Q: The target is a DUF427 domain-containing protein: MTVTGKATATFNGKVIAETDKWEVVEGNVYFPPSSTKSEYFTPNDLTTICPWKGTARYYNIEVNGKVEPGAAWYYPECKERAKHIEGYVAFYKTKVNIEADPSPEQEEQKQKVTEARVV

The starting binder is a nanobody, with both chains numbered sequentially: EVQLVESGGGLVKPGGSLRLSCAASGFTFSDYSMAWFRQAPGKEREFVSAIFVNGDTYYADSVKGRFTISRDNAKNSLYLQMNSLRAEDTAVYYCARQNGGPGDFREESYGYWGQGTLVTVSS

In silico complex, binder last:
Amino acid sequence: MTVTGKATATFNGKVIAETDKWEVVEGNVYFPPSSTKSEYFTPNDLTTICPWKGTARYYNIEVNGKVEPGAAWYYPECKERAKHIEGYVAFYKTKVNIEADPSPEQEEQKQKVTEARVV
Amino acid sequence: EVQLVESGGGLVKPGGSLRLSCAASGFTFSDYSMAWFRQAPGKEREFVSAIFVNGDTYYADSVKGRFTISRDNAKNSLYLQMNSLRAEDTAVYYCARQNGGPGDFREESYGYWGQGTLVTVSS
Repeated sequence: MTVTGKATATFNGKVIAETDKWEVVEGNVYFPPSSTKSEYFTPNDLTTICPWKGTARYYNIEVNGKVEPGAAWYYPECKERAKHIEGYVAFYKTKVNIEADPSPEQEEQKQKVTEARVV
Repeated sequence: EVQLVESGGGLVKPGGSLRLSCAASGFTFSDYSMAWFRQAPGKEREFVSAIFVNGDTYYADSVKGRFTISRDNAKNSLYLQMNSLRAEDTAVYYCARQNGGPGDFREESYGYWGQGTLVTVSS
């Protein structure tokens, strides 16, 4: 699902990815490859296989000497149903701070719940 | 909120069959890969079977040929047909939804879990 707004990935006090348009797949925020700051990302040799998305490759993240191994993944060659995230970068939320704006529909739903509780 | 509720567990004799169900709510079921895990008394929780968004299925070696995972996206339901049951299949069976990782079979790649349903295989 394509979402617009503001999404950021932060590690050790630095914004390492930032975008106004991203994808959400299986609850993960996928950043466009152009939105990452490449100086913080180092490929590693880990691969894993998702049968419907493809083979994931991983980055280590390093900021100011702090290294988080395998904290990000991407699919260099996605299968048909996942083509919209080919090359996009996602992060483990336990390793990287991810903040992303809700969709307009999620914001409308949140407002309705807030109004009901105040009454 | 995401909810997963397992059912269909019970007592069965060796060689028997059971069908487990998992009713899902609070999310778009067809957008997520799903799995069954199990935990025998005194053991770590282990992978049993997964069904991915594209319909592909995977099984632990210990259950291949005896268990069949399936899903019905219209009913928001996941199933596990268990045939030729053995005493070592005795465990609490858990329904799990994929998220928080790239889609491998490790327990940490599943972010939401049901409460479990007990399967006992005994003479």

A: All structures and binding outcomes here are predictions, with no measurements behind them.

Q: Round 1 mutates the binder's CDR3 Asp104, which grazes target Thr48. Will the target be bound less tightly after D104H?

A: No, equally tightly, the prediction says. His104 finds no lasting contact, suggesting the acid is dispensable here. The starting design remains the parent, which only an improvement replaces.

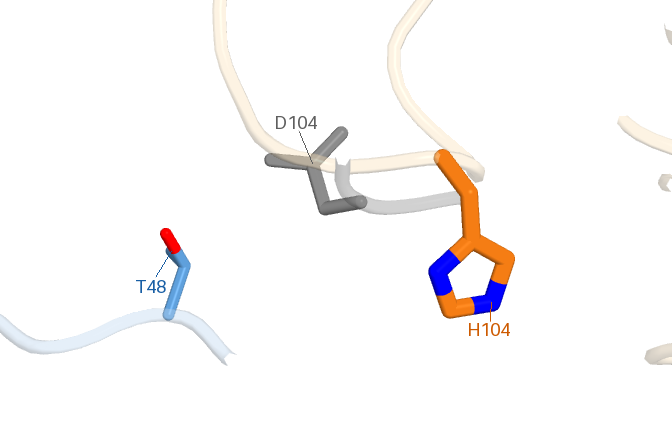
D104H near target Thr48, with the old side chain gray, the new one orange and target residues blue. Here and below, any dashes link polar atoms that lie close in one sampled model; the text goes by what most predictions agree on, which may be fewer bonds.

Q: The binder's neighboring Gly103 brushes target Ile49, Cys50 and Pro51. What does G103M do to binding?

A: It weakens predicted binding and is dropped. No reliable pose emerges; perhaps methionine lacks room, or the loop needs glycine's backbone freedom.

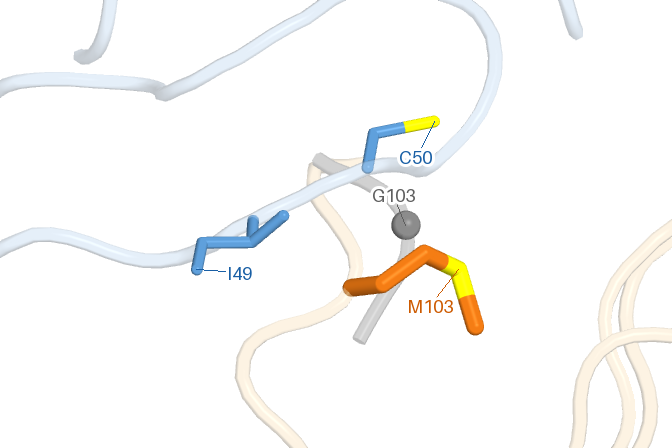
G103M with target Ile49 and Cys50.

Q: In CDR1, binder Asp31 just reaches target Glu26. True or false: D31Y would boost affinity.

A: False; computed affinity stays level. Tyr31 rests against target Glu105, but binder Asn54 and Pro102 lose some packing, possibly cancelling any benefit.

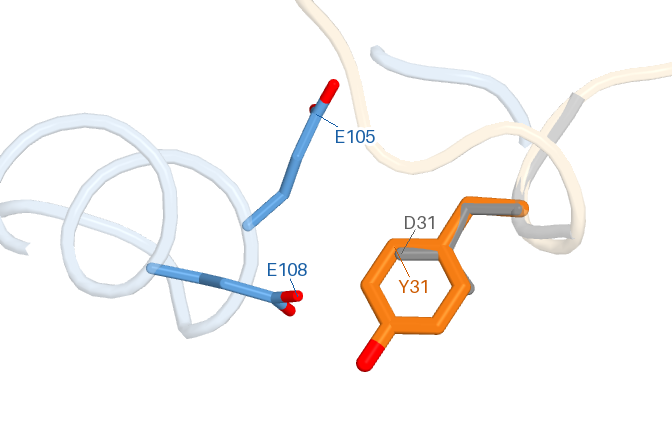
D31Y with target Glu105 and Glu108, the old binder overlaid on the new pose.

Q: The binder's CDR2 Phe52 lies against target Cys50, Pro51 and Trp52. Is F52T worth pursuing?

A: Not for binding, which is predicted to be unchanged. Thr52 keeps only target Trp52, and binder Tyr32, Val53 and Asn54 lose packing. The contacts don't explain why this costs so little.

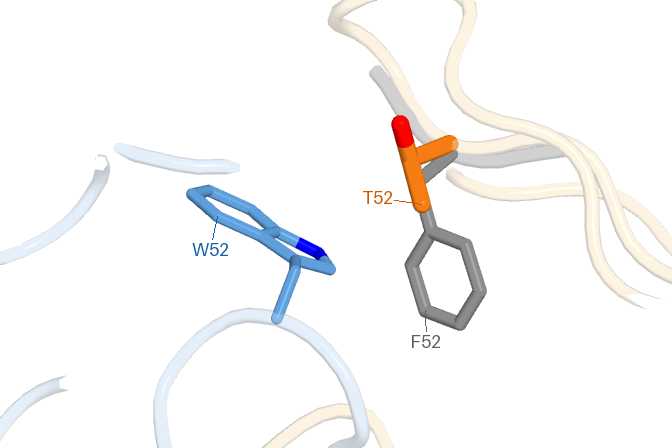
F52T with target Trp52, the old binder overlaid on the new pose.

Q: Would F52L, replacing that same ring with leucine, outcompete the parent?

A: Plausibly not; they are modelled as evenly matched. Leu52 only skims target Trp52, so the phenylalanine ring seems inessential in this parent.

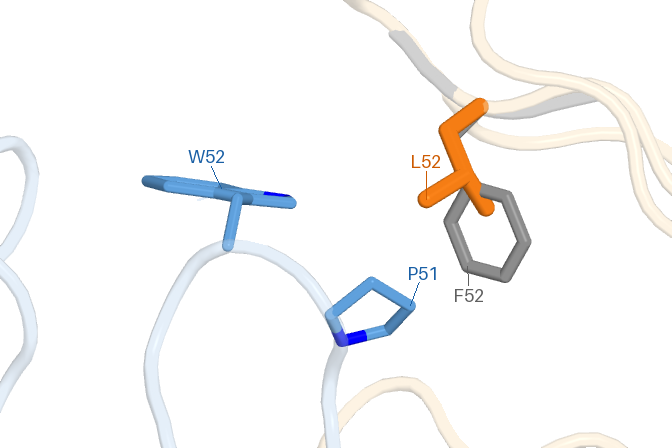
F52L with target Pro51 and Trp52, the old binder overlaid on the new pose.

Q: Binder Asn54, also in CDR2, leans on target Trp52. Will binding be looser after N54L?

A: No, it is expected to be equally tight. Leu54 meets target Arg81 as well as Trp52, but merely reaching both is apparently insufficient.

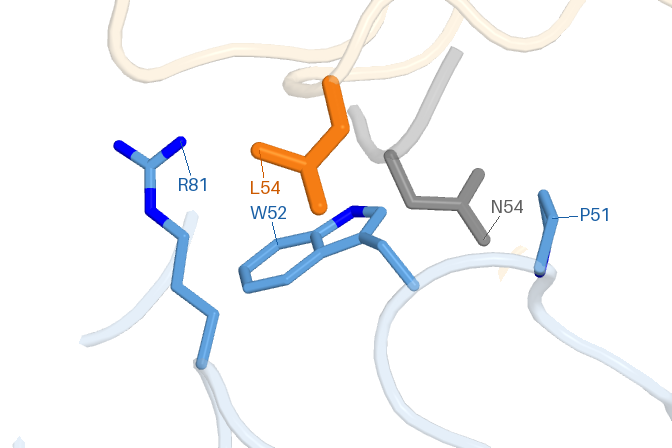
N54L with target Pro51, Trp52 and Arg81.

Q: D31E lengthens the binder acid that grazes target Glu26. What does it do to binding?

A: Nothing notable; predicted binding holds steady. Glu31 sits near the similarly negative target Glu105, while binder Asn99 gains packing against target Gly27. These effects may offset each other.

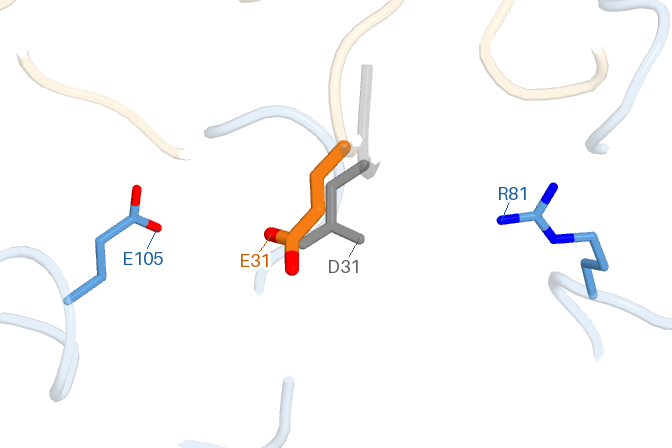
D31E with target Arg81 and Glu105.

Q: Round 8 returns to binder Asn54, against target Trp52. True or false: N54Y would boost affinity.

A: True, computed affinity goes up, and this becomes the parent. Tyr54 lies against target Trp52 and Arg81, and binder Asp56 now meets target Pro51, although binder Pro102 loses some contacts. Leucine reaches the same pair without benefit, so tyrosine's flat aromatic ring may better suit the tryptophan ring and arginine's positive charge.

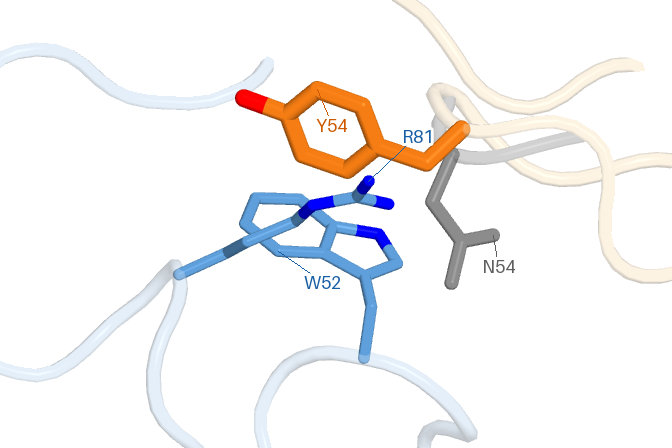
N54Y with target Trp52 and Arg81, the old binder overlaid on the new pose.

Q: Next is Y32V+Y54R+Q98L+P102Q. In this parent, binder Tyr32 touches target Glu26 and Gly27, and Tyr54 touches target Trp52 and Arg81. In CDR3, Gln98 hydrogen-bonds to target Glu26, while Pro102 sits against target Trp73 and Tyr92, its backbone bonding to Lys53. Is the variant worth pursuing?

A: No, it is predicted to bind far worse, with no trustworthy pose. Arg54 might repel target Arg81, Leu98 has no side-chain group for hydrogen bonding, and two packing rings disappear, but no single mutation can be blamed.

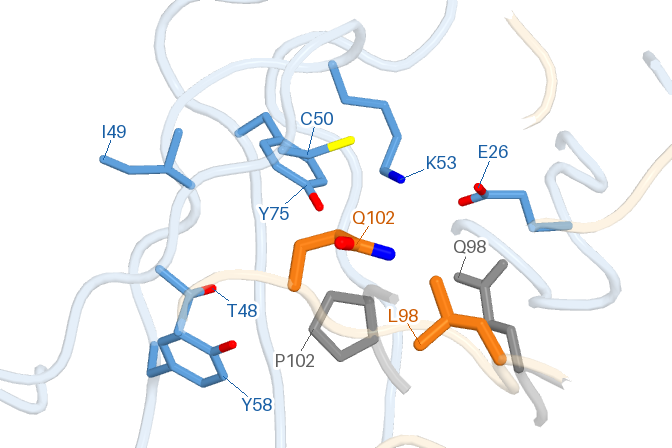
P102Q and Q98L overlaid on the parent's pose, with target Glu26, Thr48, Ile49, Cys50, Lys53, Tyr58 and Tyr75.

Q: Binder Gly26 has no stable contact, Asp31 lies near target Glu105, Tyr54 covers target Trp52 and Arg81, and Asp104 meets target Thr48. Would G26S+D31E+Y54K+D104N outcompete the parent?

A: No, it is predicted to lose, and its pose is uncertain. Trading the ring for a positive lysine beside target Arg81 is a plausible cause, though this round doesn't isolate it.

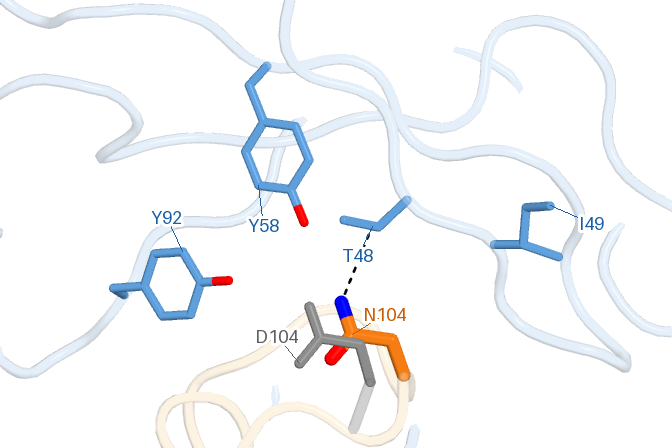
D104N with target Thr48, Ile49, Tyr58 and Tyr92.

Q: The binder's CDR2 Asp56 rests on target Pro51. Will the target be bound less tightly after D56T?

A: Yes, less tightly in the prediction, so Asp56 stays. Thr56 hardly reaches Pro51, and binder Gln98 lets go of target Glu26, despite gains elsewhere in CDR3. Aspartate's charge or unbranched shape may help seat the binder.

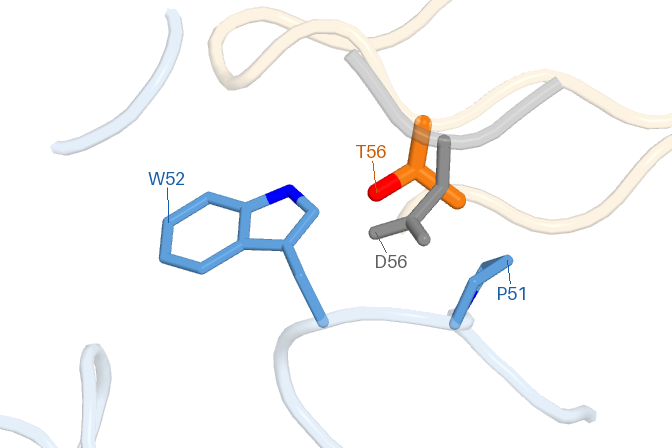
D56T with target Pro51 and Trp52.

Q: Binder Asp31 still faces a like charge in target Glu105. What does D31G do to binding?

A: Nothing notable in the prediction. Gly31 removes that pairing and brushes target Glu26. With tyrosine and glutamate also making no difference, this position seems to matter little.

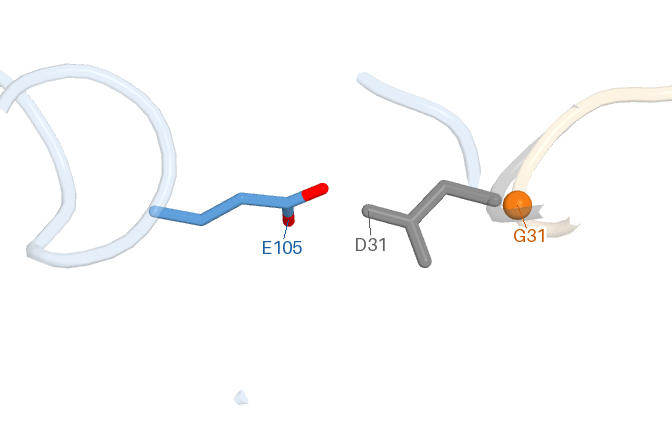
D31G with target Glu105.

Q: Binder Tyr54 contacts target Trp52 and Arg81; Asp56, target Pro51; and Pro102, target Lys53, Trp73 and Tyr92. CDR3 Arg106 hydrogen-bonds to target Tyr58 and Tyr92. True or false: Y54F+D56W+P102A+R106S would boost affinity.

A: False; modelled affinity goes down. Phe54 keeps both partners and Trp56 covers target Pro51 and Trp52, but Ala102 only grazes target Tyr75 and Ser106 has no lasting contact. The CDR3 losses may be responsible, though the mutations aren't separated.

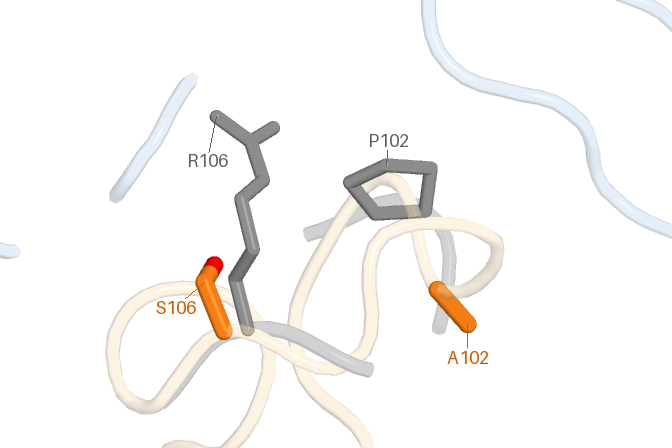
P102A and R106S, the old binder overlaid on the new pose, with no target residue close enough to draw.

Q: The binder's CDR3 Gly100 lightly touches target Asn28, Trp73, Phe91, Tyr92 and Lys93. Is G100P worth pursuing?

A: Yes, it is predicted to bind better and becomes the parent. Pro100 itself only skims target Asn28 and Tyr92, but the pose moves. Binder Asp56 gains a salt bridge to target Arg81, Pro102 a backbone hydrogen bond to target Tyr75, and Phe105 packing against target Pro51, while some packing on target Glu26 goes. A residue less flexible than glycine may steady the loop.

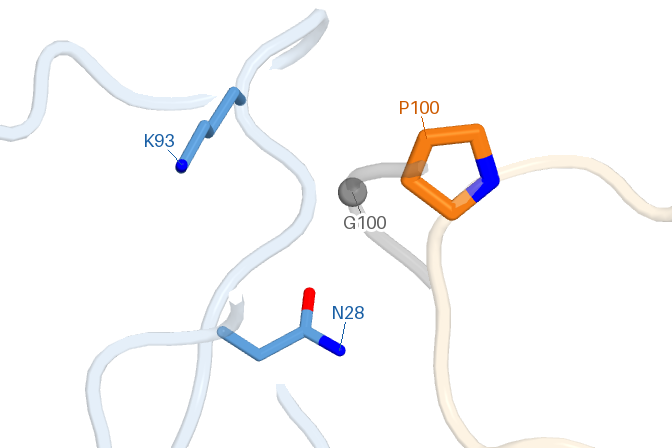
G100P with target Asn28 and Lys93.

Q: Binder Phe52 now rests only on target Trp52. Would F52Y outcompete the parent?

A: Yes, plausibly: predicted binding improves, and the mutation is kept. Tyr52 spans target Pro51 and Trp52, and binder Asp56 also reaches that tryptophan. Smaller residues make no difference in the starting design, so the gain may reflect the hydroxyl's extra reach in this pose.

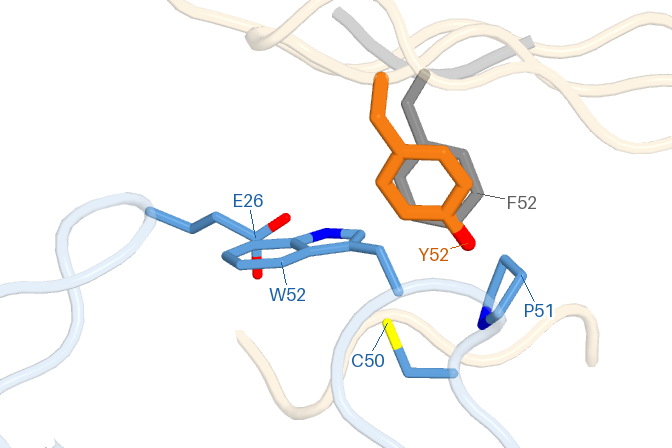
F52Y with target Glu26, Cys50, Pro51 and Trp52.

Q: In the binder's CDR3, Pro100 grazes target Asn28, while Asn99, Ser109 and Tyr110 have no stable contacts. Will binding be looser after N99G+P100T+S109Y+Y110F?

A: No, it is predicted to be tighter, making this the parent. The pose shifts: Gly99's backbone hydrogen-bonds to target Lys93, Thr100 packs against that lysine and bonds to its backbone, and Tyr109 meets target Tyr92. Phe110 finds no steady partner. The new contacts may outweigh losses that include binder Asp56's salt bridge, but no one mutation can take the credit.

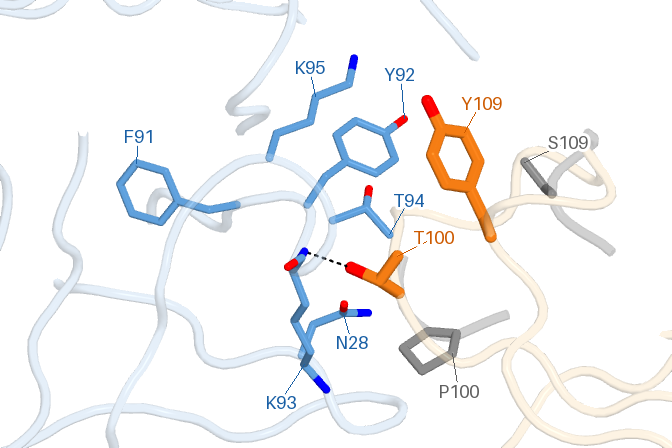
P100T and S109Y with target Asn28, Phe91, Tyr92, Lys93, Thr94 and Lys95.

Q: Which design is best overall?

A: That one, carrying F52Y+N54Y+N99G+G100T+S109Y+Y110F. It is predicted to bind far better than the start, with a confidently modelled interface: EVQLVESGGGLVKPGGSLRLSCAASGFTFSDYSMAWFRQAPGKEREFVSAIYVYGDTYYADSVKGRFTISRDNAKNSLYLQMNSLRAEDTAVYYCARQGTGPGDFREEYFGYWGQGTLVTVSS

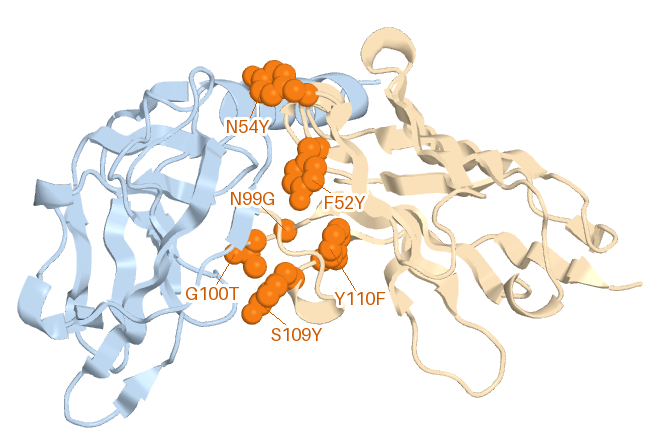
The final complex, with the target pale blue, the binder pale orange and side chains that differ from the start as orange spheres.

Q: What does this target want from a binder?

A: The predictions favor CDR2 tyrosines at 52 and 54, covering target Cys50, Pro51, Trp52 and Arg81, with Val53 and Asp56 alongside. In CDR1, aromatic Tyr32 and the hydrogen-bonding Ser33 engage target Glu26, while position 31 is tolerant.

In CDR3, they favor compact residues that hydrogen-bond, largely through backbone: Gly99 and Thr100 to target Lys93, Gly101 to target Asn28, and Pro102 to target Lys53 and Tyr75. That proline also packs against target Trp73 and Tyr92, and binder Asp104 and Tyr109 join it at Tyr92.

They disfavor methionine's bulk at binder position 103 and threonine at 56. Positive charge at 54 and replacing Pro102 also look risky, though that evidence comes only from combined mutations.